# Side-chain substitutions in a nanobody designed against a DUF6455 protein

The target, a DUF6455 family protein from Paracoccaceae: MTHPLGDIRHHFMLSQSMAKVIGADLAHAVHEGRLSQQDWSDAVTRCRGCDWAQACEDWLVAQGEADAAAPATCANAALFRRLAS

The starting nanobody: QVQLVESGGSLVQPGGSLRLSCAASGRIDDDDIVGWFRQAPGKEREFVAAILWVFGRANYADSAKGRFTLSRDNTKNTVYLQMNSLKPDDTAVYYCAALELGKRIRNEEAYKYWGQGTQVTVSS

Backbone model:
């Protein structure tokens, strides 16, 4: 039995929403050379393999603050910590 | 620019139910939050619930949990607040408002657009 990846559009939106909540400015990171298109594609793919997606949505709506830290359960927590600094 | 219009406010008996609607005349962005606040006479406006538009996920104030359900209809640009088991304490003018994701959902000052409100009265 395979573990299918989650829907790409859904997880693109999850990853983008997480960045916004934690105050990670993706456009600025790209401009500074801290985030490539490949880095972002890889991040979305990691998110698509994550089993935590439903709880992530609950977390996002509850955290609507720019100073929130990405939860440890997020597949991209390390990336988002680096981008937010 | 977005205009928000609430409807559905009414007089109901304790224990009754109401469904409020918040219709948006402009575009609601995927990363927008639509919230409901209420203000009882002589009190400050307080948070009731908010929904993250893109996922349809809601967060509730303690006073609303278990009794109120917030949902949205993408095709009608409308948010619904289903209120059950209404109590006299729920009497207030109910306002919907829009917030950009990444702001505090409970901070009314962060909300950019507001409706004019709809009156809910729960008579004892």
């Amino acid at each position: 039995m395979t573990h299918p990846l989650g829907d790409i559009r859904h997880h693109f939106m999850l990853s983008q929403s997480m960045a916004k909540v934690i105050g990670a400015d993706l456009a600025h990171a790209v401009h500074e050379g801290r985030l490539s298109q490949q880095d972002w594609s890889d991040a979305v793919t990691r998110c698509r393999g994550c089993d935590w997606a439903q709880a992530c949505e609950d977390w996002l709506v509850a955290q609507g603050e720019a100073d929130a830290a990405a939860p440890a359960t997020c597949a991209n927590a390390a990336l988002f910590r680096r981008l937010a600094s | 620019q977005v205009q928000l219009v609430e409807s559905g406010g009414s007089l109901v008996q304790p224990g009754g139910s109401l469904r409020l609607s918040c219709a948006a005349s402009g575009r609601i962005d995927d990363d927008d939050i639509v919230g409901w606040f209420r203000q009882a006479p002589g009190k400050e406006r307080e948070f009731v619930a908010a929904i993250l538009w893109v996922f349809g996920r809601a967060n509730y104030a303690d006073s609303a949990k278990g009794r109120f359900t917030l949902s949205r209809d993408n095709t009608k640009n409308t948010v619904y607040l289903q209120m059950n088991s209404l109590k006299p304490d729920d009497t207030a003018v109910y306002y919907c408002a829009a917030l950009e994701l990444g702001k505090r959902i409970r901070n009314e000052e962060a909300y950019k657009y507001w409706g004019q409100g709809t009156q809910v009265t729960v008579s004892s």

The site combined two helical stretches of the target, Arg9 to Val21 and Gln54 to Ala62, with the loop from Gln63 to Asp67. The nanobody's CDR1 lay by target Met13 and Lys20, CDR2 spanned both helical stretches, and CDR3 ran from target Ser17 and Val21 to the loop. Nanobody numbering is sequential along the chain.

All structures, and all verdicts on whether binding rose, fell or held steady, came from computation rather than measurement. Each variant was compared with its parent, the best design up to that point.

## CDR3 and CDR2 across the helices and loop

Gly102→Arg was predicted to be damaging. The glycine had made a backbone hydrogen bond with target Ala66, and the variant could not be placed reliably on the target. A long side chain may not have fitted so close to the loop.

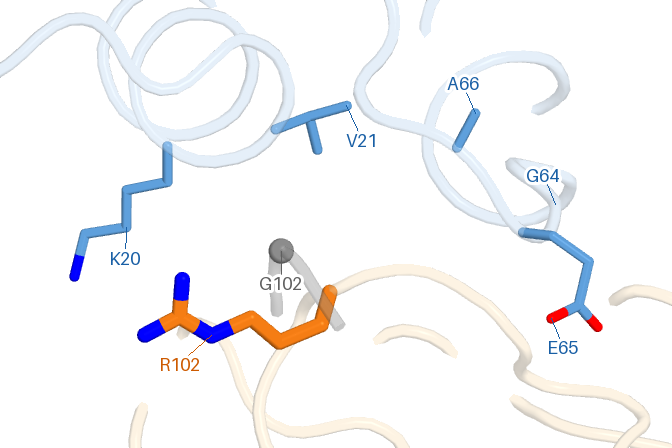
Gly102→Arg near target Lys20, Val21 and Gly64 to Ala66, with the old side chain gray, the new one orange and target residues blue. Each close-up shows one of several predicted models, with close polar atoms joined by dashes; the text goes by what most predictions agree on, which may be fewer bonds.

With Leu52→Phe in CDR2, predicted binding was weaker. Leucine had rested against target Leu60 and Val61, whereas phenylalanine gave no trustworthy complex. Both are hydrophobic, so shape was the likelier problem.

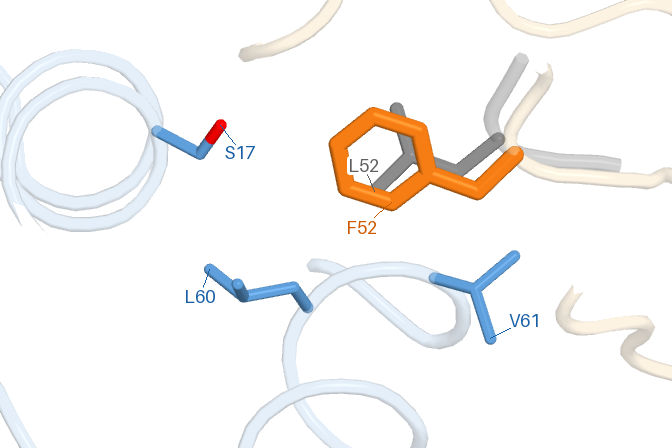
Leu52→Phe beside target Ser17, Leu60 and Val61.

Phe55→Tyr, Asn59→Arg and Arg104→Tyr together ranked worse. In the parent, Phe55 had nestled among target His10, Met13, Leu14 and Glu57, Asn59 had touched target Val61, and Arg104 had paired with target Glu65. The variant's binding mode was uncertain, and no single substitution could be blamed.

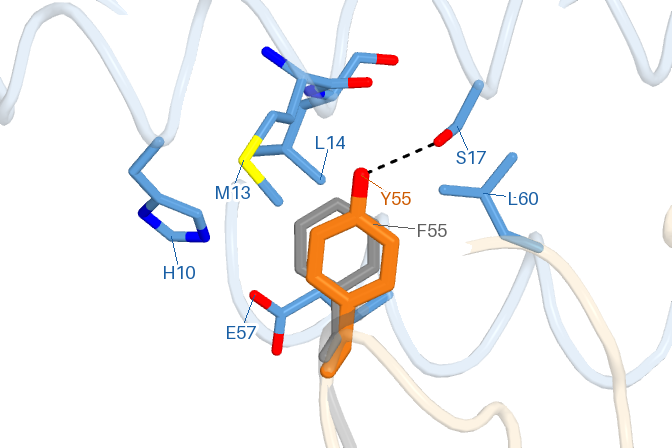
Phe55→Tyr among target His10, Met13, Leu14 and Glu57.

Lys103→Tyr was predicted to be tolerated, and the parent was kept. Lysine had bonded to target Gly64 through its backbone, while tyrosine only grazed target Gln63. That parent apparently relied little on the lysine side chain.

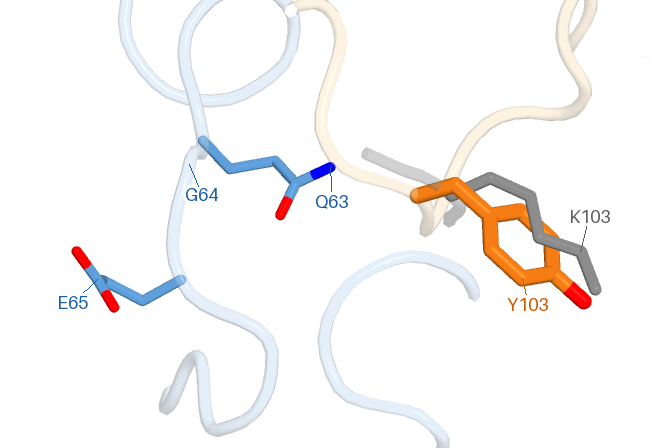
Lys103→Tyr by target Gln63, Gly64 and Glu65.

The Leu101→Phe variant was expected to be a much weaker binder. Leucine had packed against target Ser17 and Val21, and the substitution left no dependable model. A rigid ring probably suited that helix surface less well than a branched aliphatic chain.

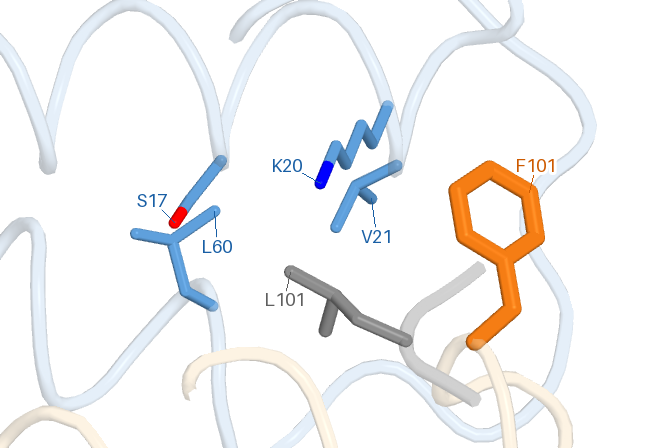
Leu101→Phe facing target Ser17, Lys20 and Val21.

Combining Asp30→Ser, Asp31→Glu and Leu52→Arg was predicted to be severely damaging. Asp30 had touched target Met13, and Asp31 had formed a salt bridge with target Lys20. Placing a charge against hydrophobic target Leu60 and Val61 was a plausible cause, but the placement was uncertain and the substitutions were not separated.

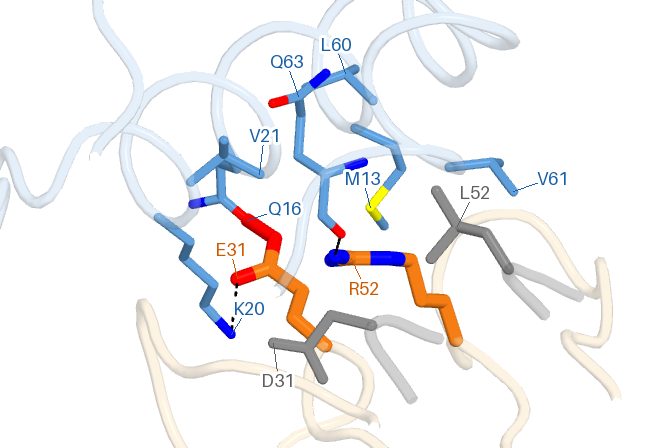
Asp31→Glu and Leu52→Arg, with target residues including Lys20, Leu60 and Val61.

Val54→Tyr, Gly102→Ser and Ile105→Phe gave stronger predicted binding, and this variant became the parent. Valine had reached only target Met13, but tyrosine also covered Arg9 and His10 and hydrogen-bonded to the histidine. Ile105 had merely brushed target Val61, whereas Phe105 lay against target Gln63 and Gly64, bonding backbone to backbone with the latter.

Ser102 lost the glycine's bond to target Ala66, while Asp30 gained a salt bridge with target Arg9. Broader aromatic coverage may have driven the gain, though the credit belonged to the set.

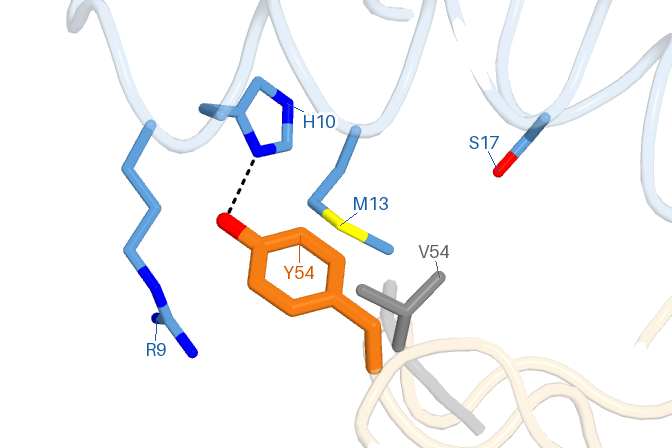
Val54→Tyr alongside target Arg9, His10 and Met13.

## The face around target Met13 and the loop contacts

Phe55→Trp with Leu101→Phe ranked worse. Phe101 kept the leucine's partners, but Trp55 lacked the phenylalanine's contacts with target Ser17 and Leu60, and neighboring Tyr54 stopped packing on target His10. Extra bulk seemed to disturb the fit, although either substitution could have been responsible.

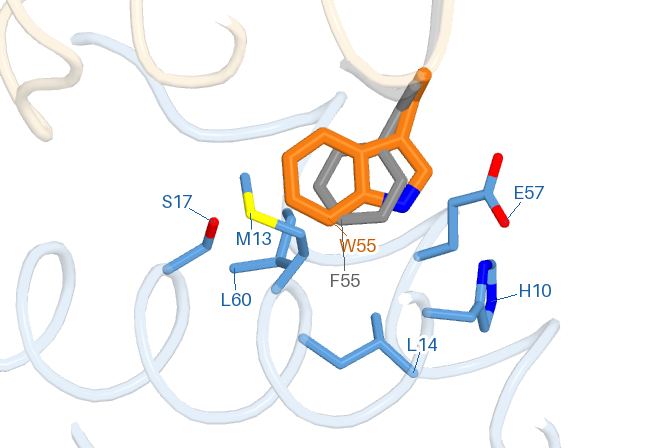
Phe55→Trp amid target His10, Met13, Leu14, Ser17, Glu57 and Leu60.

Predicted binding was far weaker with Phe55→Ala and Lys103→Arg, which yielded no credible complex. Arginine retained the charge with which Lys103 now paired with target Asp67. Alanine removed the ring that had lain against target Met13, Leu14 and their neighbors, making it the likelier, though unproven, cause.

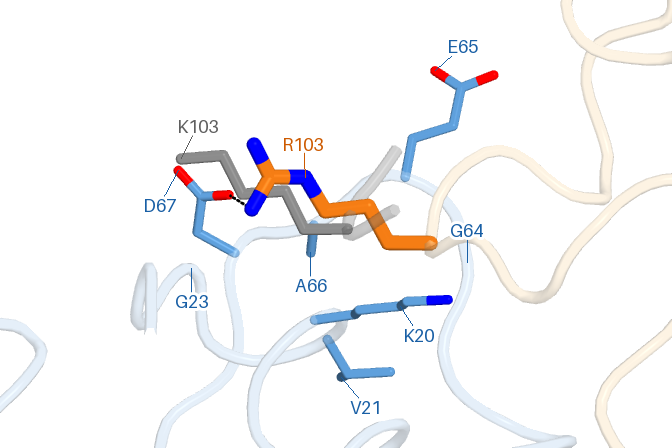
Lys103→Arg near target Lys20, Val21 and Asp67.

Tyr54→Leu alone was predicted to be very damaging, and its placement was unreliable. Leucine could offer neither the flat ring that had covered target Arg9, His10 and Met13 nor a side-chain hydrogen bond. Hydrophobicity alone did not appear sufficient in this parent.

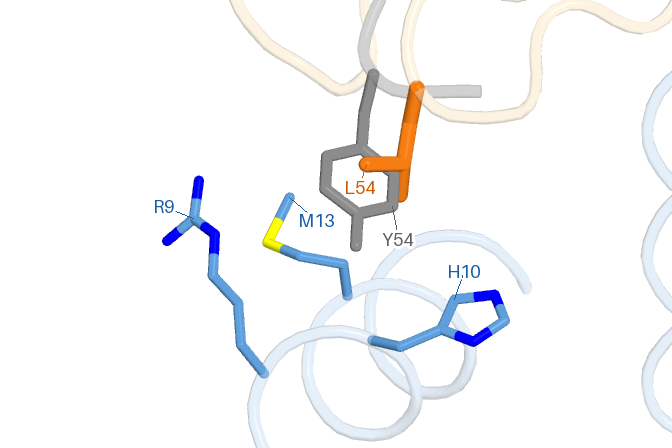
Tyr54→Leu next to target Arg9, His10 and Met13.

Arg104→Tyr ranked about level with the parent and was not carried forward. Arginine had only skimmed the target loop, while tyrosine packed on Ala66 there. Lys103 meanwhile traded its salt bridge with target Asp67 for a backbone bond with target Glu65, so gains and losses may have canceled.

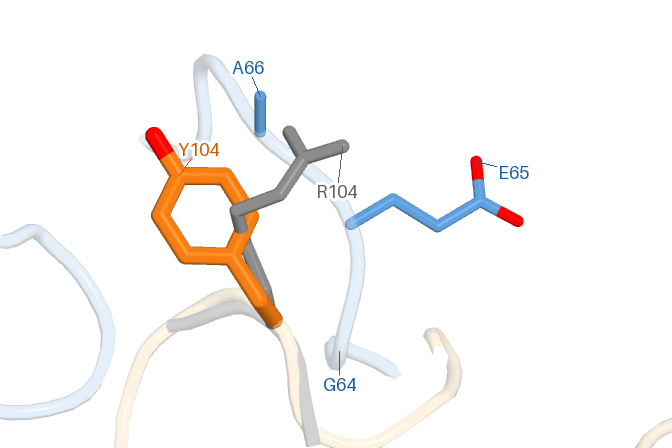
Arg104→Tyr at target Gly64, Glu65 and Ala66.

## The rim and the surface around target Val21 and Val61

Asp32→Tyr with Glu108→Tyr was predicted to be highly advantageous, making this the new parent. Neither position touched the target consistently, before or after. Elsewhere, Asn59 gained contact with target Ala62 and Phe105 with target Val61, while Tyr54 lost its hydrogen bond.

These shifts did not explain so large a gain. The tyrosines may have supported the binding loops, or removing negative charge may have eased the approach to the target's acidic residues.

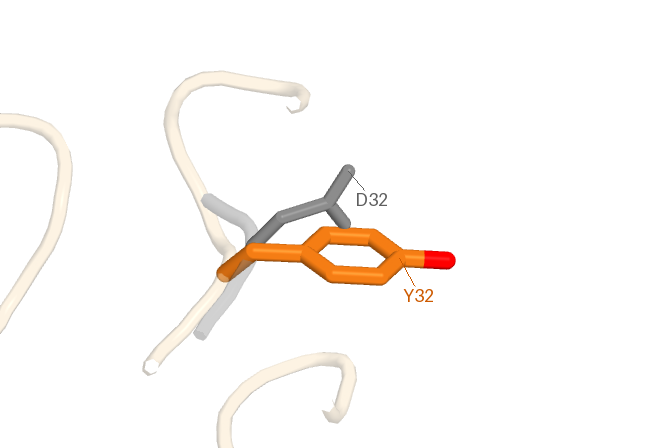
Asp32→Tyr, with no target residue close enough to draw.

Ala58→Thr was expected to make a weaker binder. Both side chains scarcely reached target Val61, and the nanobody's Arg57 actually gained packing on target Asp58 and Val61. The contacts left the loss unexplained.

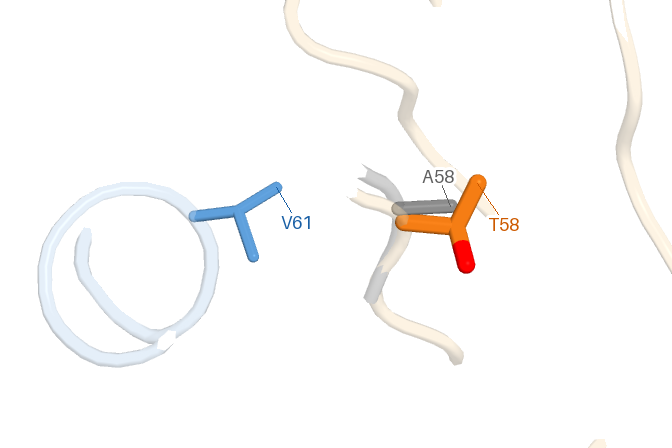
Ala58→Thr near target Val61.

Asp30→Lys, Ala58→Asp and Leu101→Met together ranked far worse. The salt bridge from Asp30 to target Arg9 gave way to two positive charges in close proximity, a likely penalty. Met101 kept the leucine's partners and position 58 stayed marginal, but Asn59 lost its packing and Glu100 its salt bridge with target Lys20. The charge reversal was not tested alone.

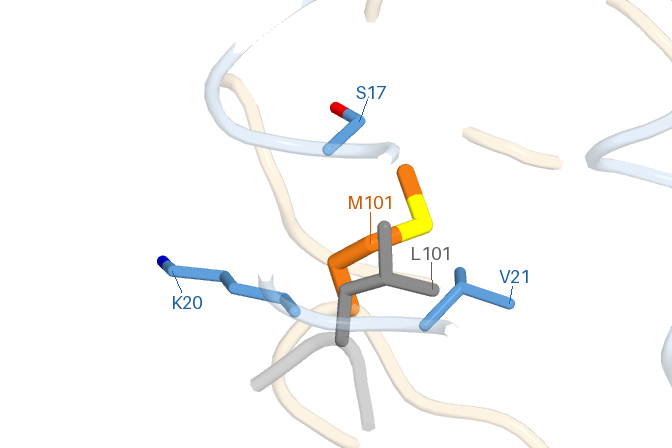
Leu101→Met against target Ser17, Lys20 and Val21.

Leu52→Phe, tried on this newer parent, made predicted binding much weaker. The ring still touched target Val61, but Leu101 lost target Val21, Asn59 lost target Ala62, and Arg57 stopped packing on target Glu57. Despite new hydrogen bonds elsewhere, the larger residue appeared to push its neighbors out of position.

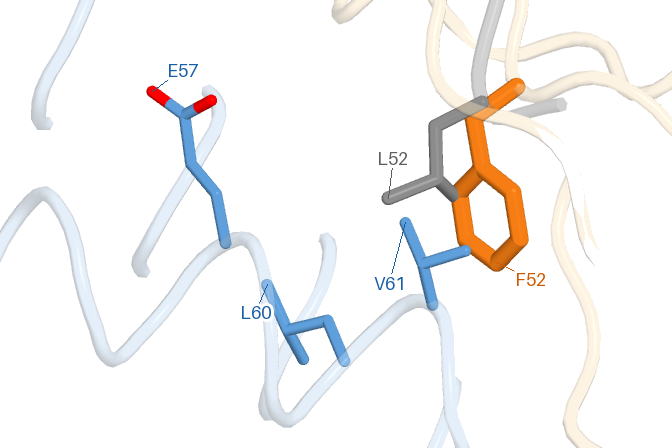
Leu52→Phe by target Glu57, Leu60 and Val61.

Leu99→Ala was predicted to be advantageous and was carried forward. Neither residue made lasting contact with the target, but Lys103 gained packing on target Val21 and Gly23. The smaller side chain may have let CDR3 settle more closely.

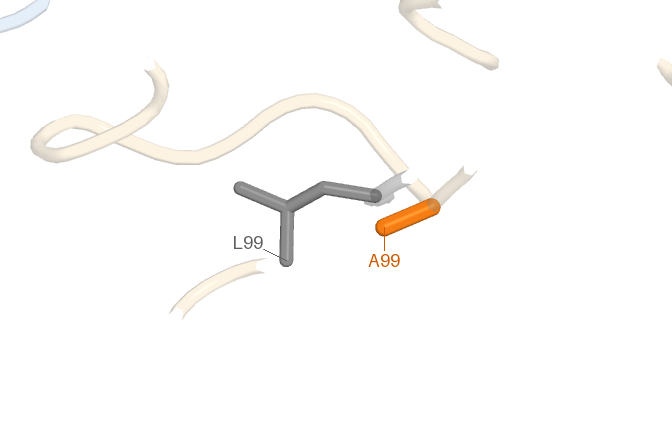
Leu99→Ala, with no target residue within drawing range.

Leu101→Phe with Arg104→Lys ranked worse. Phe101 kept target Ser17 and Val21 but lost Lys20, and Lys103 lost its backbone bond to that same target residue. Arg104 had by then formed a salt bridge with target Asp67, whereas Lys104 only packed on target Glu65. Either substitution could have contributed.

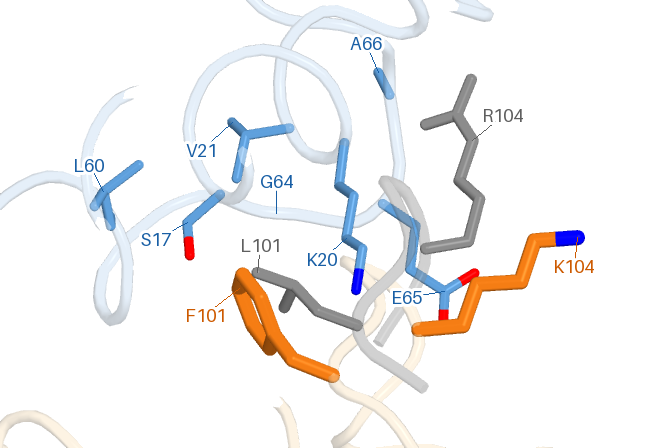
Leu101→Phe and Arg104→Lys, with target Ser17, Lys20, Val21 and Gly64 to Ala66.

## The whole interface

The best design carried Asp32→Tyr, Val54→Tyr, Leu99→Ala, Gly102→Ser, Ile105→Phe and Glu108→Tyr. It ranked far better than the starting nanobody, with a confidently predicted interface.

Its sequence: QVQLVESGGSLVQPGGSLRLSCAASGRIDDDYIVGWFRQAPGKEREFVAAILWYFGRANYADSAKGRFTLSRDNTKNTVYLQMNSLKPDDTAVYYCAAAELSKRFRNYEAYKYWGQGTQVTVSS

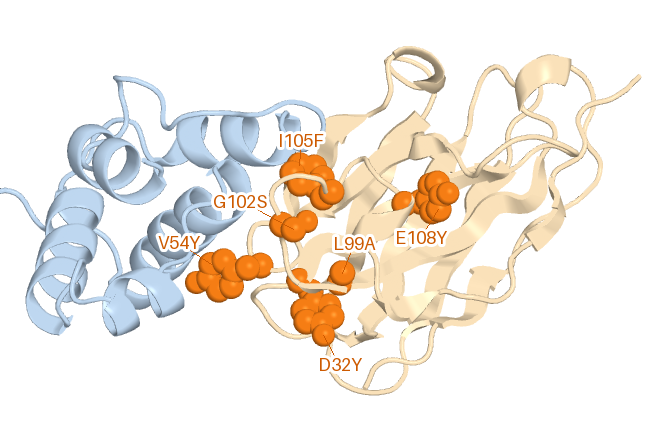
The final complex, with the target pale blue, the nanobody pale orange and side chains that differ from the start as orange spheres.

The predictions favored aromatic cover on the target helix carrying Met13, with Tyr54 over Arg9 and His10 and Phe55 reaching Leu14. They favored leucine at nanobody position 52, against target Leu60 and Val61, and at 101, against target Ser17, Lys20 and Val21. Phe105 and Arg106 held the target loop through packing and backbone hydrogen bonds.

Complementary charges surrounded this core. The nanobody's Asp30 and Asp31 met target Arg9 and Lys20, its Arg57 met target Glu57 and Asp58, and its Arg104 met target Asp67, although position 104 had accepted tyrosine in an earlier parent. Away from direct contact, the predictions preferred alanine at 58 and 99 and the tyrosine pair at 32 and 108.

They argued against phenylalanine at 52 or 101, leucine at 54 and arginine at 102. Less certainly, because the evidence came from combined substitutions, they also disfavored replacing Phe55 or placing a positive charge beside target Arg9.